Scientist: The surface this binder covers is mostly strands and their adjoining loops, with aromatic side chains set among polar ones. The target is a YdhG-like domain-containing protein from Actinomycetes, and the binder is a 76-residue minibinder.

Target sequence: MTIKTLDEHLETIPNADNRARMVDVLDWVSCKFPELEPRIAWNQPMSTHHGTYIIGFSAASKHMAMAPERATMIRFEQIMRERGTDFGKMFARQPWNKPFDYELLDTFIQHQLAEKQDISPFWRPQS

Starting binder sequence: VSLSSSAESARRRAAAREFREVHRRLKRKYEARGEREELADLDLAAHFVENYLEGGEYHPNMESIIRQMRALLARP

Predicted starting complex, target first:
């Protein structure tokens, strides 16, 4: 099934508390960073700025995840380790049963915006 | 040994193989045609699927993404 709207994405999250968490996080992003354009791509919510990728979100059974870009994940790897964040190459996972780390999310978005302020391509150039 | 765990692992590995093959073919198609917006969008699909592949969790959205990619590959 192709998902075109946020409401359709949210319907794929069966637990009501987890759906509410996703809504709260997306609302926080919109409130704190009104310059970002939210959209759905490949059935996932994401936000862009001037047509460039800033951050995306996904939901799984045990966690949601937030994804900046690879370079940002590398940049803050040590901070994530110190905070005990469960992360992979592209995603910082936020268990549904623990408080969401809005400070880390804020750090990701601010860094993405700073690094992409003069960039036109959707993705950051590889270094 | 849990039947659910073993079956999910097999399904995840099959999905990973299918994703990699469809992604490779679609990327080559778009590269050959100079379709830059489609390439960026395909990279976004890979970006989202990587979490599922890396984390070892089977997620139904992964099959939905693969199905969408197969449809794009089949277009003339």

Colleague: Every structure and outcome here is computed, so talk of binding reflects a prediction, never a measurement.

Scientist: The starting design is our baseline. What happens with binder His59 to Arg? That loop histidine hydrogen-bonds to the backbone of the target's Ala59.

Colleague: Computed binding goes down. The arginine finds no lasting partner, and binder Asn61 lets go of target Asn43. Binder Asp41 trades a hydrogen bond with target Trp42 for a salt bridge with target Arg39, which apparently doesn't compensate.

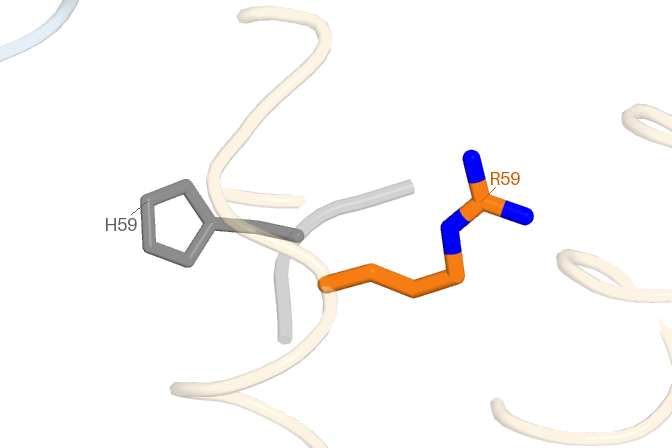
Binder His59 to Arg, with the old binder laid onto the new pose, the old side chain gray and the new orange; target residues, blue in close-ups, are too distant to appear here. These views use one predicted model apiece and draw its polar contacts as dashes; the text goes by what most predictions agree on, which may be fewer bonds.

Scientist: And Tyr52 to Ser, in the binder's second helix? The tyrosine hydrogen-bonds to target Gln44.

Colleague: That lowers computed binding. Serine makes no steady contact, probably because it is too short to reach, and binder Asp41 loosens its hold on target Trp42.

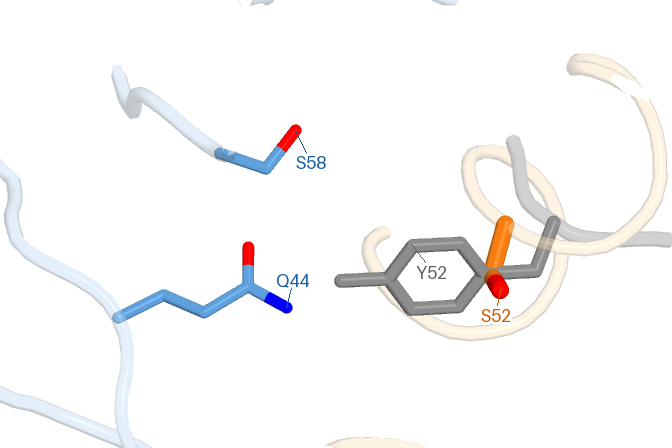
Binder Tyr52 to Ser, beside target Gln44 and Ser58.

Scientist: In the binder's third helix, Asn61 rests against target Asn43 and hydrogen-bonds to it. What about Asn61 to Phe?

Colleague: Computed binding is about level, so the baseline stays. The ring lies against target Ile3, His9, Thr12, Asn43 and Gln44, and that wider contact may just offset the lost hydrogen bond.

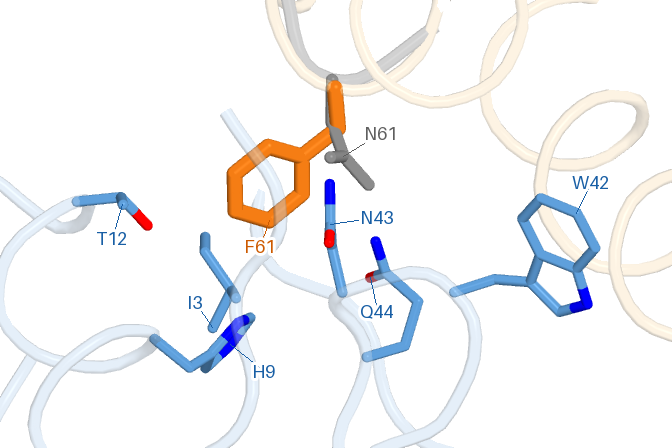
Binder Asn61 to Phe, among target Ile3, His9, Thr12, Asn43 and Gln44.

Scientist: One variant combines Leu44 to Arg and Ala45 to His in the second helix with Ser64 to Thr in the third. The leucine sits among target Trp42, Met46, Tyr53, Phe122 and Trp123. The alanine touches target Trp42, and the serine hydrogen-bonds to target Asn43 and the Met1 backbone.

Colleague: Computed binding falls sharply, and no reliable bound arrangement emerges. Putting a charge into that hydrophobic cluster is a plausible cause, but the three mutations can't be separated.

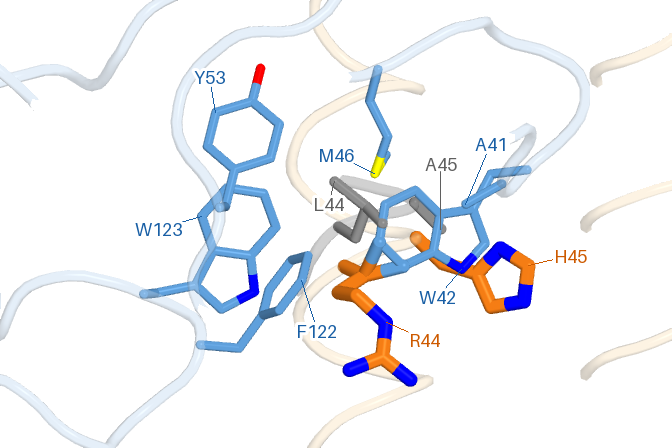
Binder Leu44 to Arg and Ala45 to His, with target Trp42, Met46, Tyr53, Phe122 and Trp123.

Scientist: How about Val1 to Gly, Tyr52 to Trp and Gly55 to Ile? The terminal valine has no steady contact, the tyrosine bonds to target Gln44, and the second-helix glycine grazes target Arg93.

Colleague: Computed binding goes up a long way, and this becomes the baseline. The tryptophan leans on target Gln44 and hydrogen-bonds to the Ala59 backbone, while the isoleucine meets target His63 and Arg93. Binder Glu57 also settles against target Ala60 and Ser61. The larger side chains probably fill unused space, though no single mutation can take the credit.

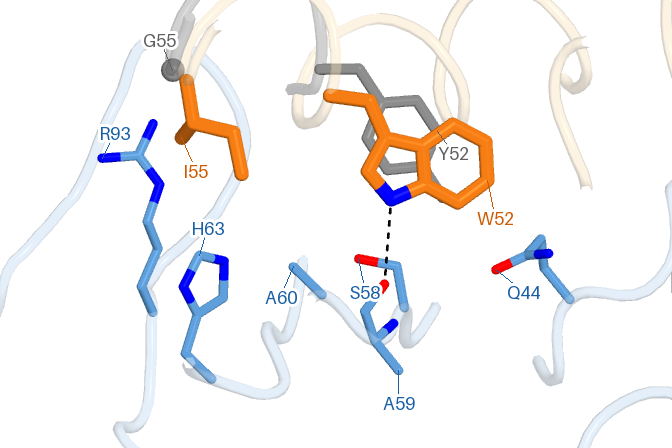
Binder Tyr52 to Trp and Gly55 to Ile, with target Gln44, Ala59, His63 and Arg93.

Scientist: In the same helix, binder Asn51 now hydrogen-bonds to target His63 and Arg93 and touches Phe91. What does Asn51 to Glu do?

Colleague: It raises computed binding and joins the baseline. Glutamate stays against target Phe91 and forms a salt bridge with Arg93, and binder Phe48 now reaches that Phe91 too. A negative charge likely suits the arginine better than a neutral amide does.

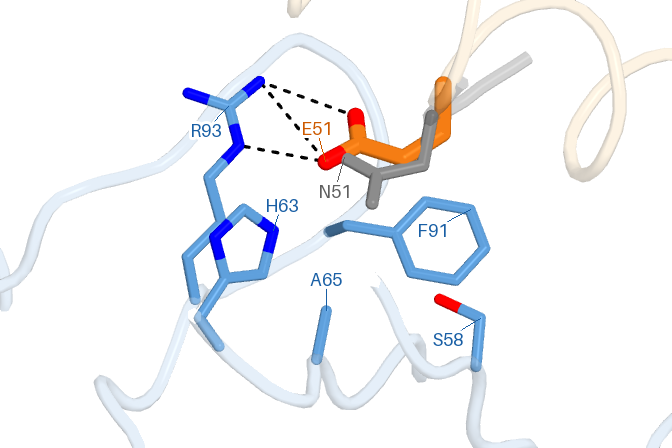
Binder Asn51 to Glu, near target His63, Phe91 and Arg93.

Scientist: Take Asp43 to Asn, Glu54 to Lys and Glu57 to Ala together. In the binder's second helix, Asp43 touches target Trp123, while Glu54 touches target Gly88 and pairs with Arg93. Binder Glu57, in the loop, contacts target Ala60 and hydrogen-bonds to Ser61.

Colleague: There is a steep drop in computed binding, and the binder's placement becomes uncertain. Lysine might repel target Arg93, and alanine can't make side-chain hydrogen bonds, but each mutation's share is unknown.

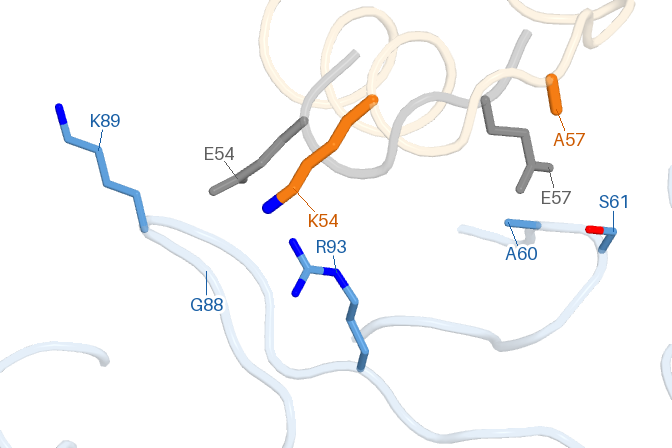
Binder Glu54 to Lys and Glu57 to Ala, with target Ala60, Ser61, Gly88 and Arg93.

Scientist: What about Glu50 to Ser, at a second-helix position with no steady target contact?

Colleague: Computed binding is essentially unchanged, and the glutamate stays. Serine only brushes target Phe91. Binder Glu51 gains a hydrogen bond to target His63, without evident benefit.

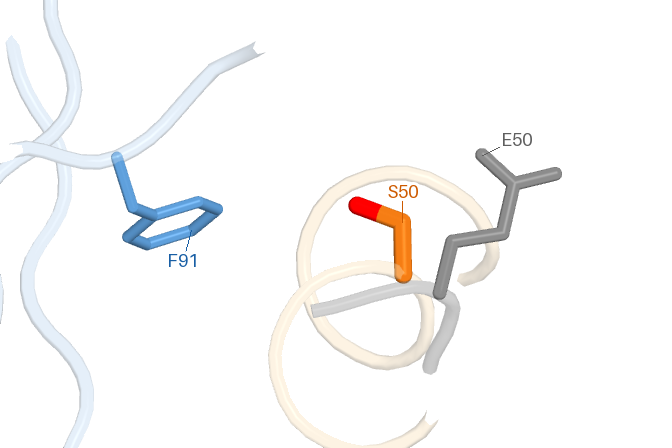
Binder Glu50 to Ser, beside target Phe91.

Scientist: Suppose that helix takes Asp41 to Pro, Leu44 to Tyr and Phe48 to Leu. The aspartate hydrogen-bonds to target Trp42, the leucine nestles among target Met46, Tyr53, Phe122 and Trp123, and the phenylalanine touches target Gln44 and Phe91.

Colleague: Computed binding goes down heavily, and the binder shifts. The proline moves onto target Met46 and Tyr53, the tyrosine reaches the target's Phe57 backbone, and the new leucine adds target Ser58. Binder Asp43 and His47 lose target Trp123. Extra bulk or proline's strain on a helix could each dislodge the binder.

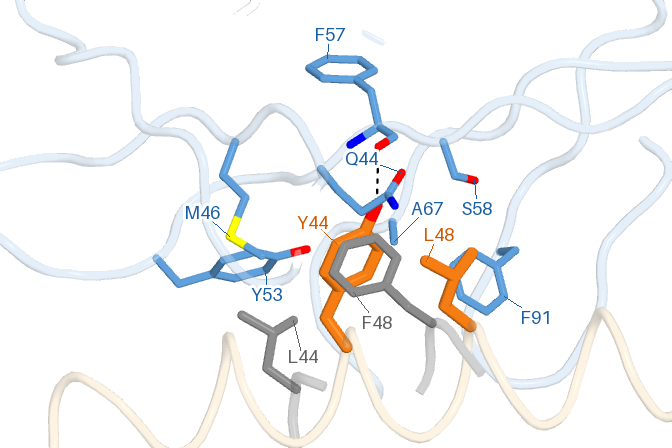
Binder Leu44 to Tyr and Phe48 to Leu, among target Gln44, Met46, Tyr53, Phe57 and Phe91.

Scientist: And Trp52 to Val? The ring currently engages target Gln44 and the Ala59 backbone.

Colleague: The loss in computed binding is large. Valine holds no steady contact, like serine earlier, which suggests this position needs a large ring's reach and perhaps its hydrogen bond. Hydrophobicity alone seems insufficient.

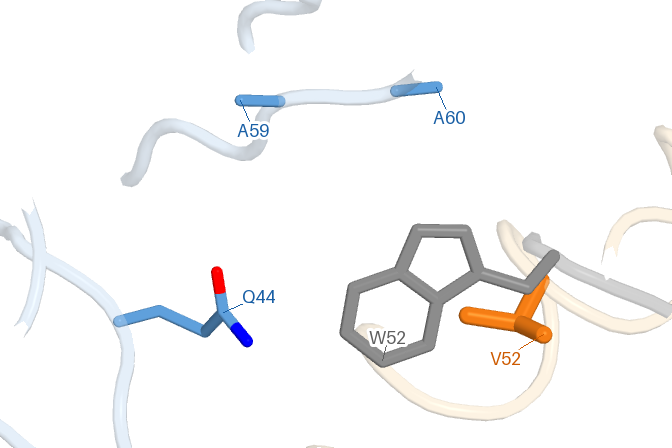
Binder Trp52 to Val, with target Gln44, Ala59 and Ala60.

Scientist: What of Glu54 to His? The glutamate lies against target Gly88 and forms a salt bridge with Arg93.

Colleague: Down goes computed binding. Histidine hardly reaches target Arg93, and binder Asp43 and Leu44 slip off target Trp123. A mostly neutral ring probably can't replace the charge pairing.

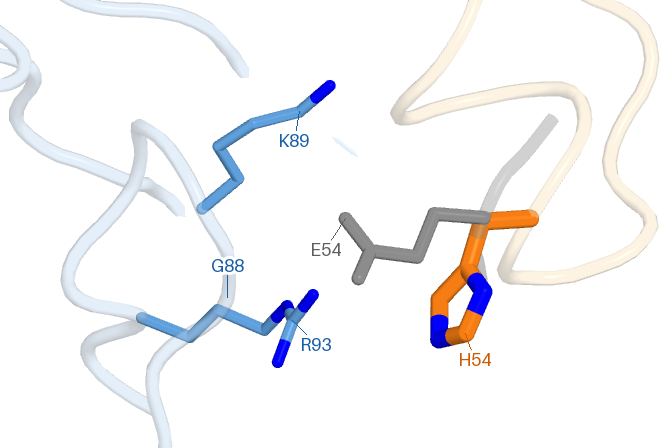
Binder Glu54 to His, near target Gly88, Lys89 and Arg93.

Scientist: Binder Ile55 sits against target His63 and Arg93. How does Ile55 to Trp fare?

Colleague: Computed binding drops a great deal. Tryptophan touches the same residues, so the contacts don't explain it. The ring may simply be too bulky to sit well.

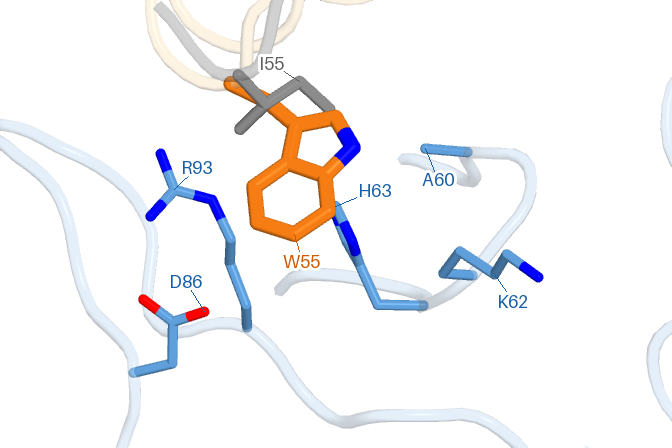
Binder Ile55 to Trp, with target Lys62, His63, Asp86 and Arg93.

Scientist: And Glu57 to Asp? The glutamate touches target Ala60 and hydrogen-bonds to both backbone and side chain of target Ser61.

Colleague: This variant sends computed binding far down. Aspartate only skims target Ala60, the Ser61 bonds are gone, and binder Asn61 loses target Asn43. With the charge unchanged, the shorter reach likely makes those bonds harder to form.

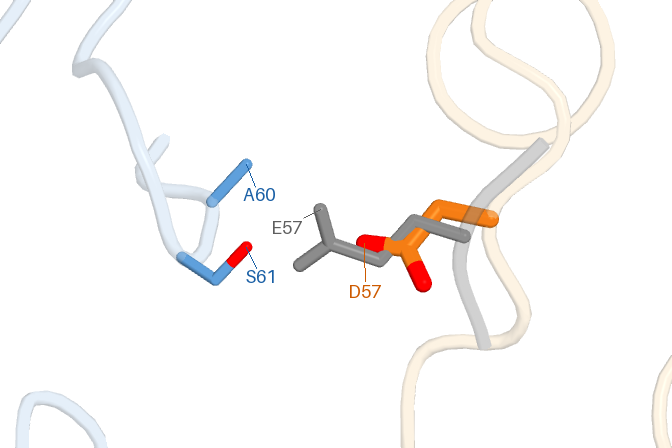
Binder Glu57 to Asp, beside target Ala60 and Ser61.

Scientist: Binder Arg67, in the third helix, has no regular partner on the target. What happens with Arg67 to Glu?

Colleague: Computed binding declines. Glutamate has no partner either, so the contacts offer no reason. Reversing the charge might affect the helix or longer-range electrostatics.

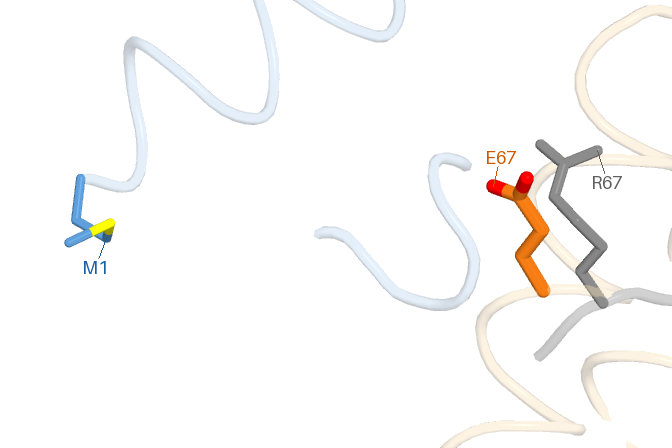
Binder Arg67 to Glu, with target Met1.

Scientist: How about Phe48 to Tyr, where the ring meets target Gln44 and Phe91?

Colleague: Computed binding goes down. Tyrosine keeps both contacts and adds target Ser58, but gains no hydrogen bond to the target. Burying an unpaired hydroxyl may be the cost.

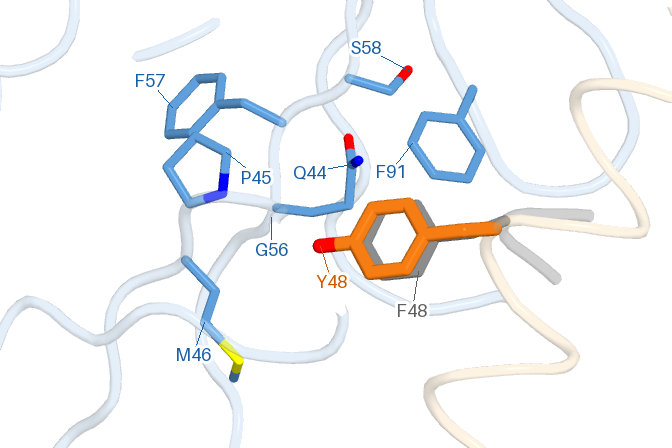
Binder Phe48 to Tyr, among target Gln44, Ser58 and Phe91.

Scientist: And Gln68 to Arg, in the third helix? The glutamine rests on target Trp42.

Colleague: Computed binding goes up, making this the baseline. Arginine rests on the same tryptophan, so no new partner explains the gain. Its positive charge may be attracted to the aromatic face, a cation-pi interaction.

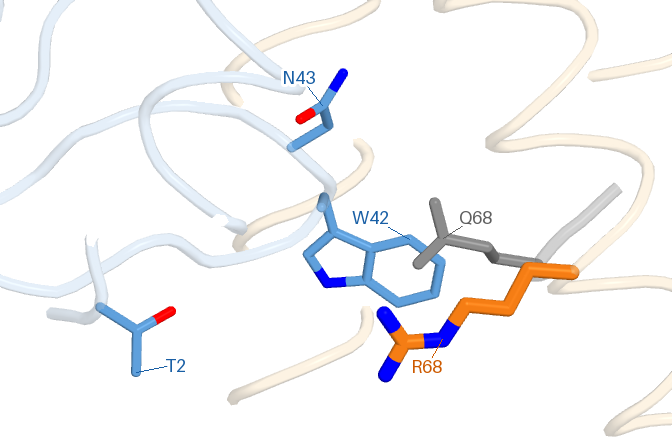
Binder Gln68 to Arg, near target Thr2, Trp42 and Asn43.

Scientist: Consider Ile55 to Thr, Glu57 to Ala and Asn61 to His. The isoleucine contacts target His63 and Arg93, and the glutamate holds target Ala60 and Ser61. The asparagine now touches target Asn43 and bonds to the Trp42 backbone.

Colleague: Together they reduce computed binding. Threonine keeps only target Arg93, alanine has no steady contact, and binder Trp52 loses its bond to target Ala59. The histidine hydrogen-bonds to target Thr12 and Asn43, which may cushion those losses, though the effects aren't isolated.

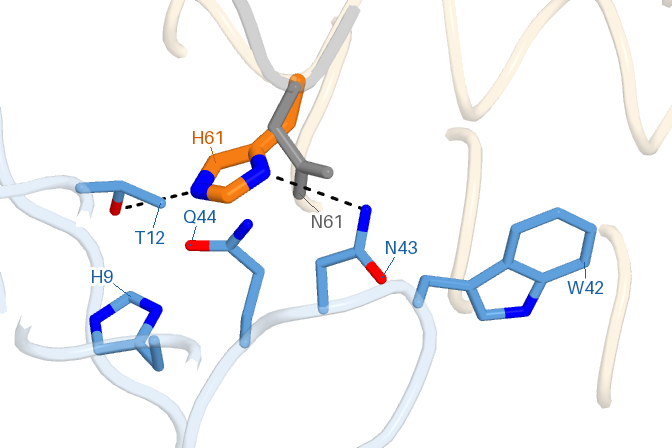
Binder Asn61 to His, with target Thr12, Trp42 and Asn43.

Scientist: What does Glu50 to Ser do on this baseline, where the glutamate still lacks a target partner?

Colleague: Computed binding holds about steady, so it isn't kept. Serine again just grazes target Phe91, suggesting that this position contributes little.

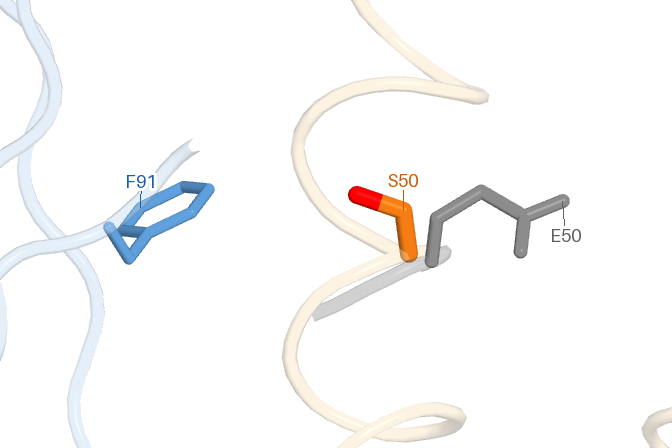
Binder Glu50 to Ser, next to target Phe91.

Scientist: And Ala45 to Gly, Glu54 to Asp and Glu57 to Asp? The alanine touches target Trp42. Binder Glu54 engages target Gly88, Arg93 and the Lys89 backbone, and binder Glu57 holds target Ala60 and Ser61.

Colleague: Computed binding comes out lower. Glycine scarcely meets target Trp42, binder Asp54 loses the salt bridge, and binder His47 parts from target Tyr53 and Phe91. Binder Asp57 does bond to target Ser61 here, so aspartate can reach in some settings. Shorter side chains probably loosen the fit, but none can be singled out.

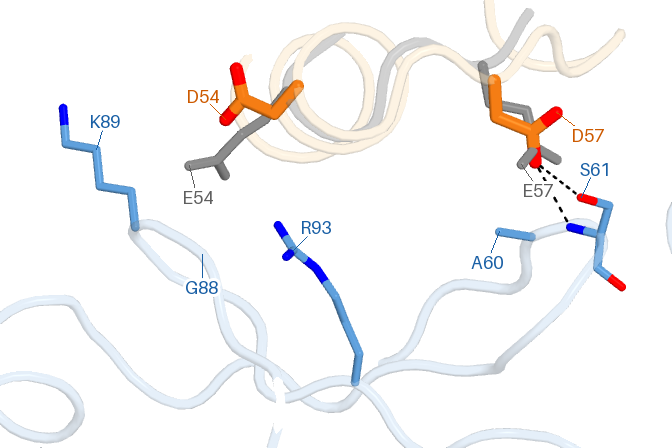
Binder Glu57 to Asp and Glu54 to Asp, with target Ala60, Ser61, Lys89 and Arg93.

Scientist: Which design is best overall?

Colleague: The one carrying Val1 to Gly, Asn51 to Glu, Tyr52 to Trp, Gly55 to Ile and Gln68 to Arg. Its computed binding is far above the start's, and its interface is predicted with confidence.

Final binder sequence: GSLSSSAESARRRAAAREFREVHRRLKRKYEARGEREELADLDLAAHFVEEWLEIGEYHPNMESIIRRMRALLARP

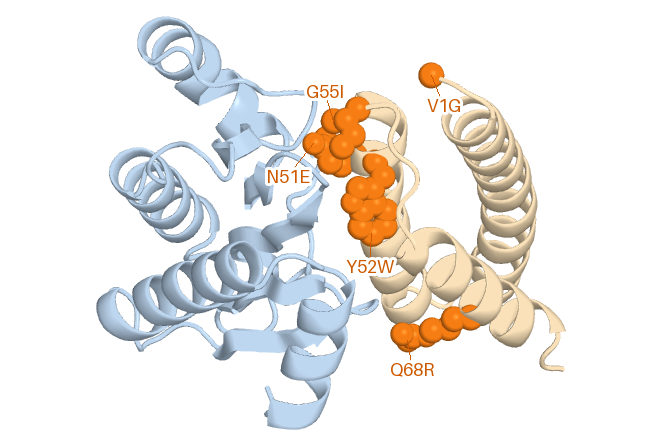
The whole final complex, with the target pale blue, the binder pale orange and side chains that differ from the start as orange spheres.

Scientist: So what does this target want from a binder?

Colleague: The predictions favor a second helix that carries most of the interface. Binder Leu44 sits in the hydrophobic cluster, His47 bonds to target Tyr53, and position 48 prefers phenylalanine to tyrosine. They favor a large hydrogen-bonding ring at binder 52 and a medium hydrophobic side chain at 55, with glutamates at 51 and 54 for target Arg93 and at 57 for target Ser61. Around target Trp42, they favor arginine at binder 68, alongside the binder's Asp41, Ala45, Ile65 and Met69.

They disfavor small residues at binder 52, tryptophan at 55, losing the charge at 54, shortening 57, arginine at 59 and glutamate at 67. Charge or extra bulk at 44 also looks risky, though that evidence comes only from combined mutations.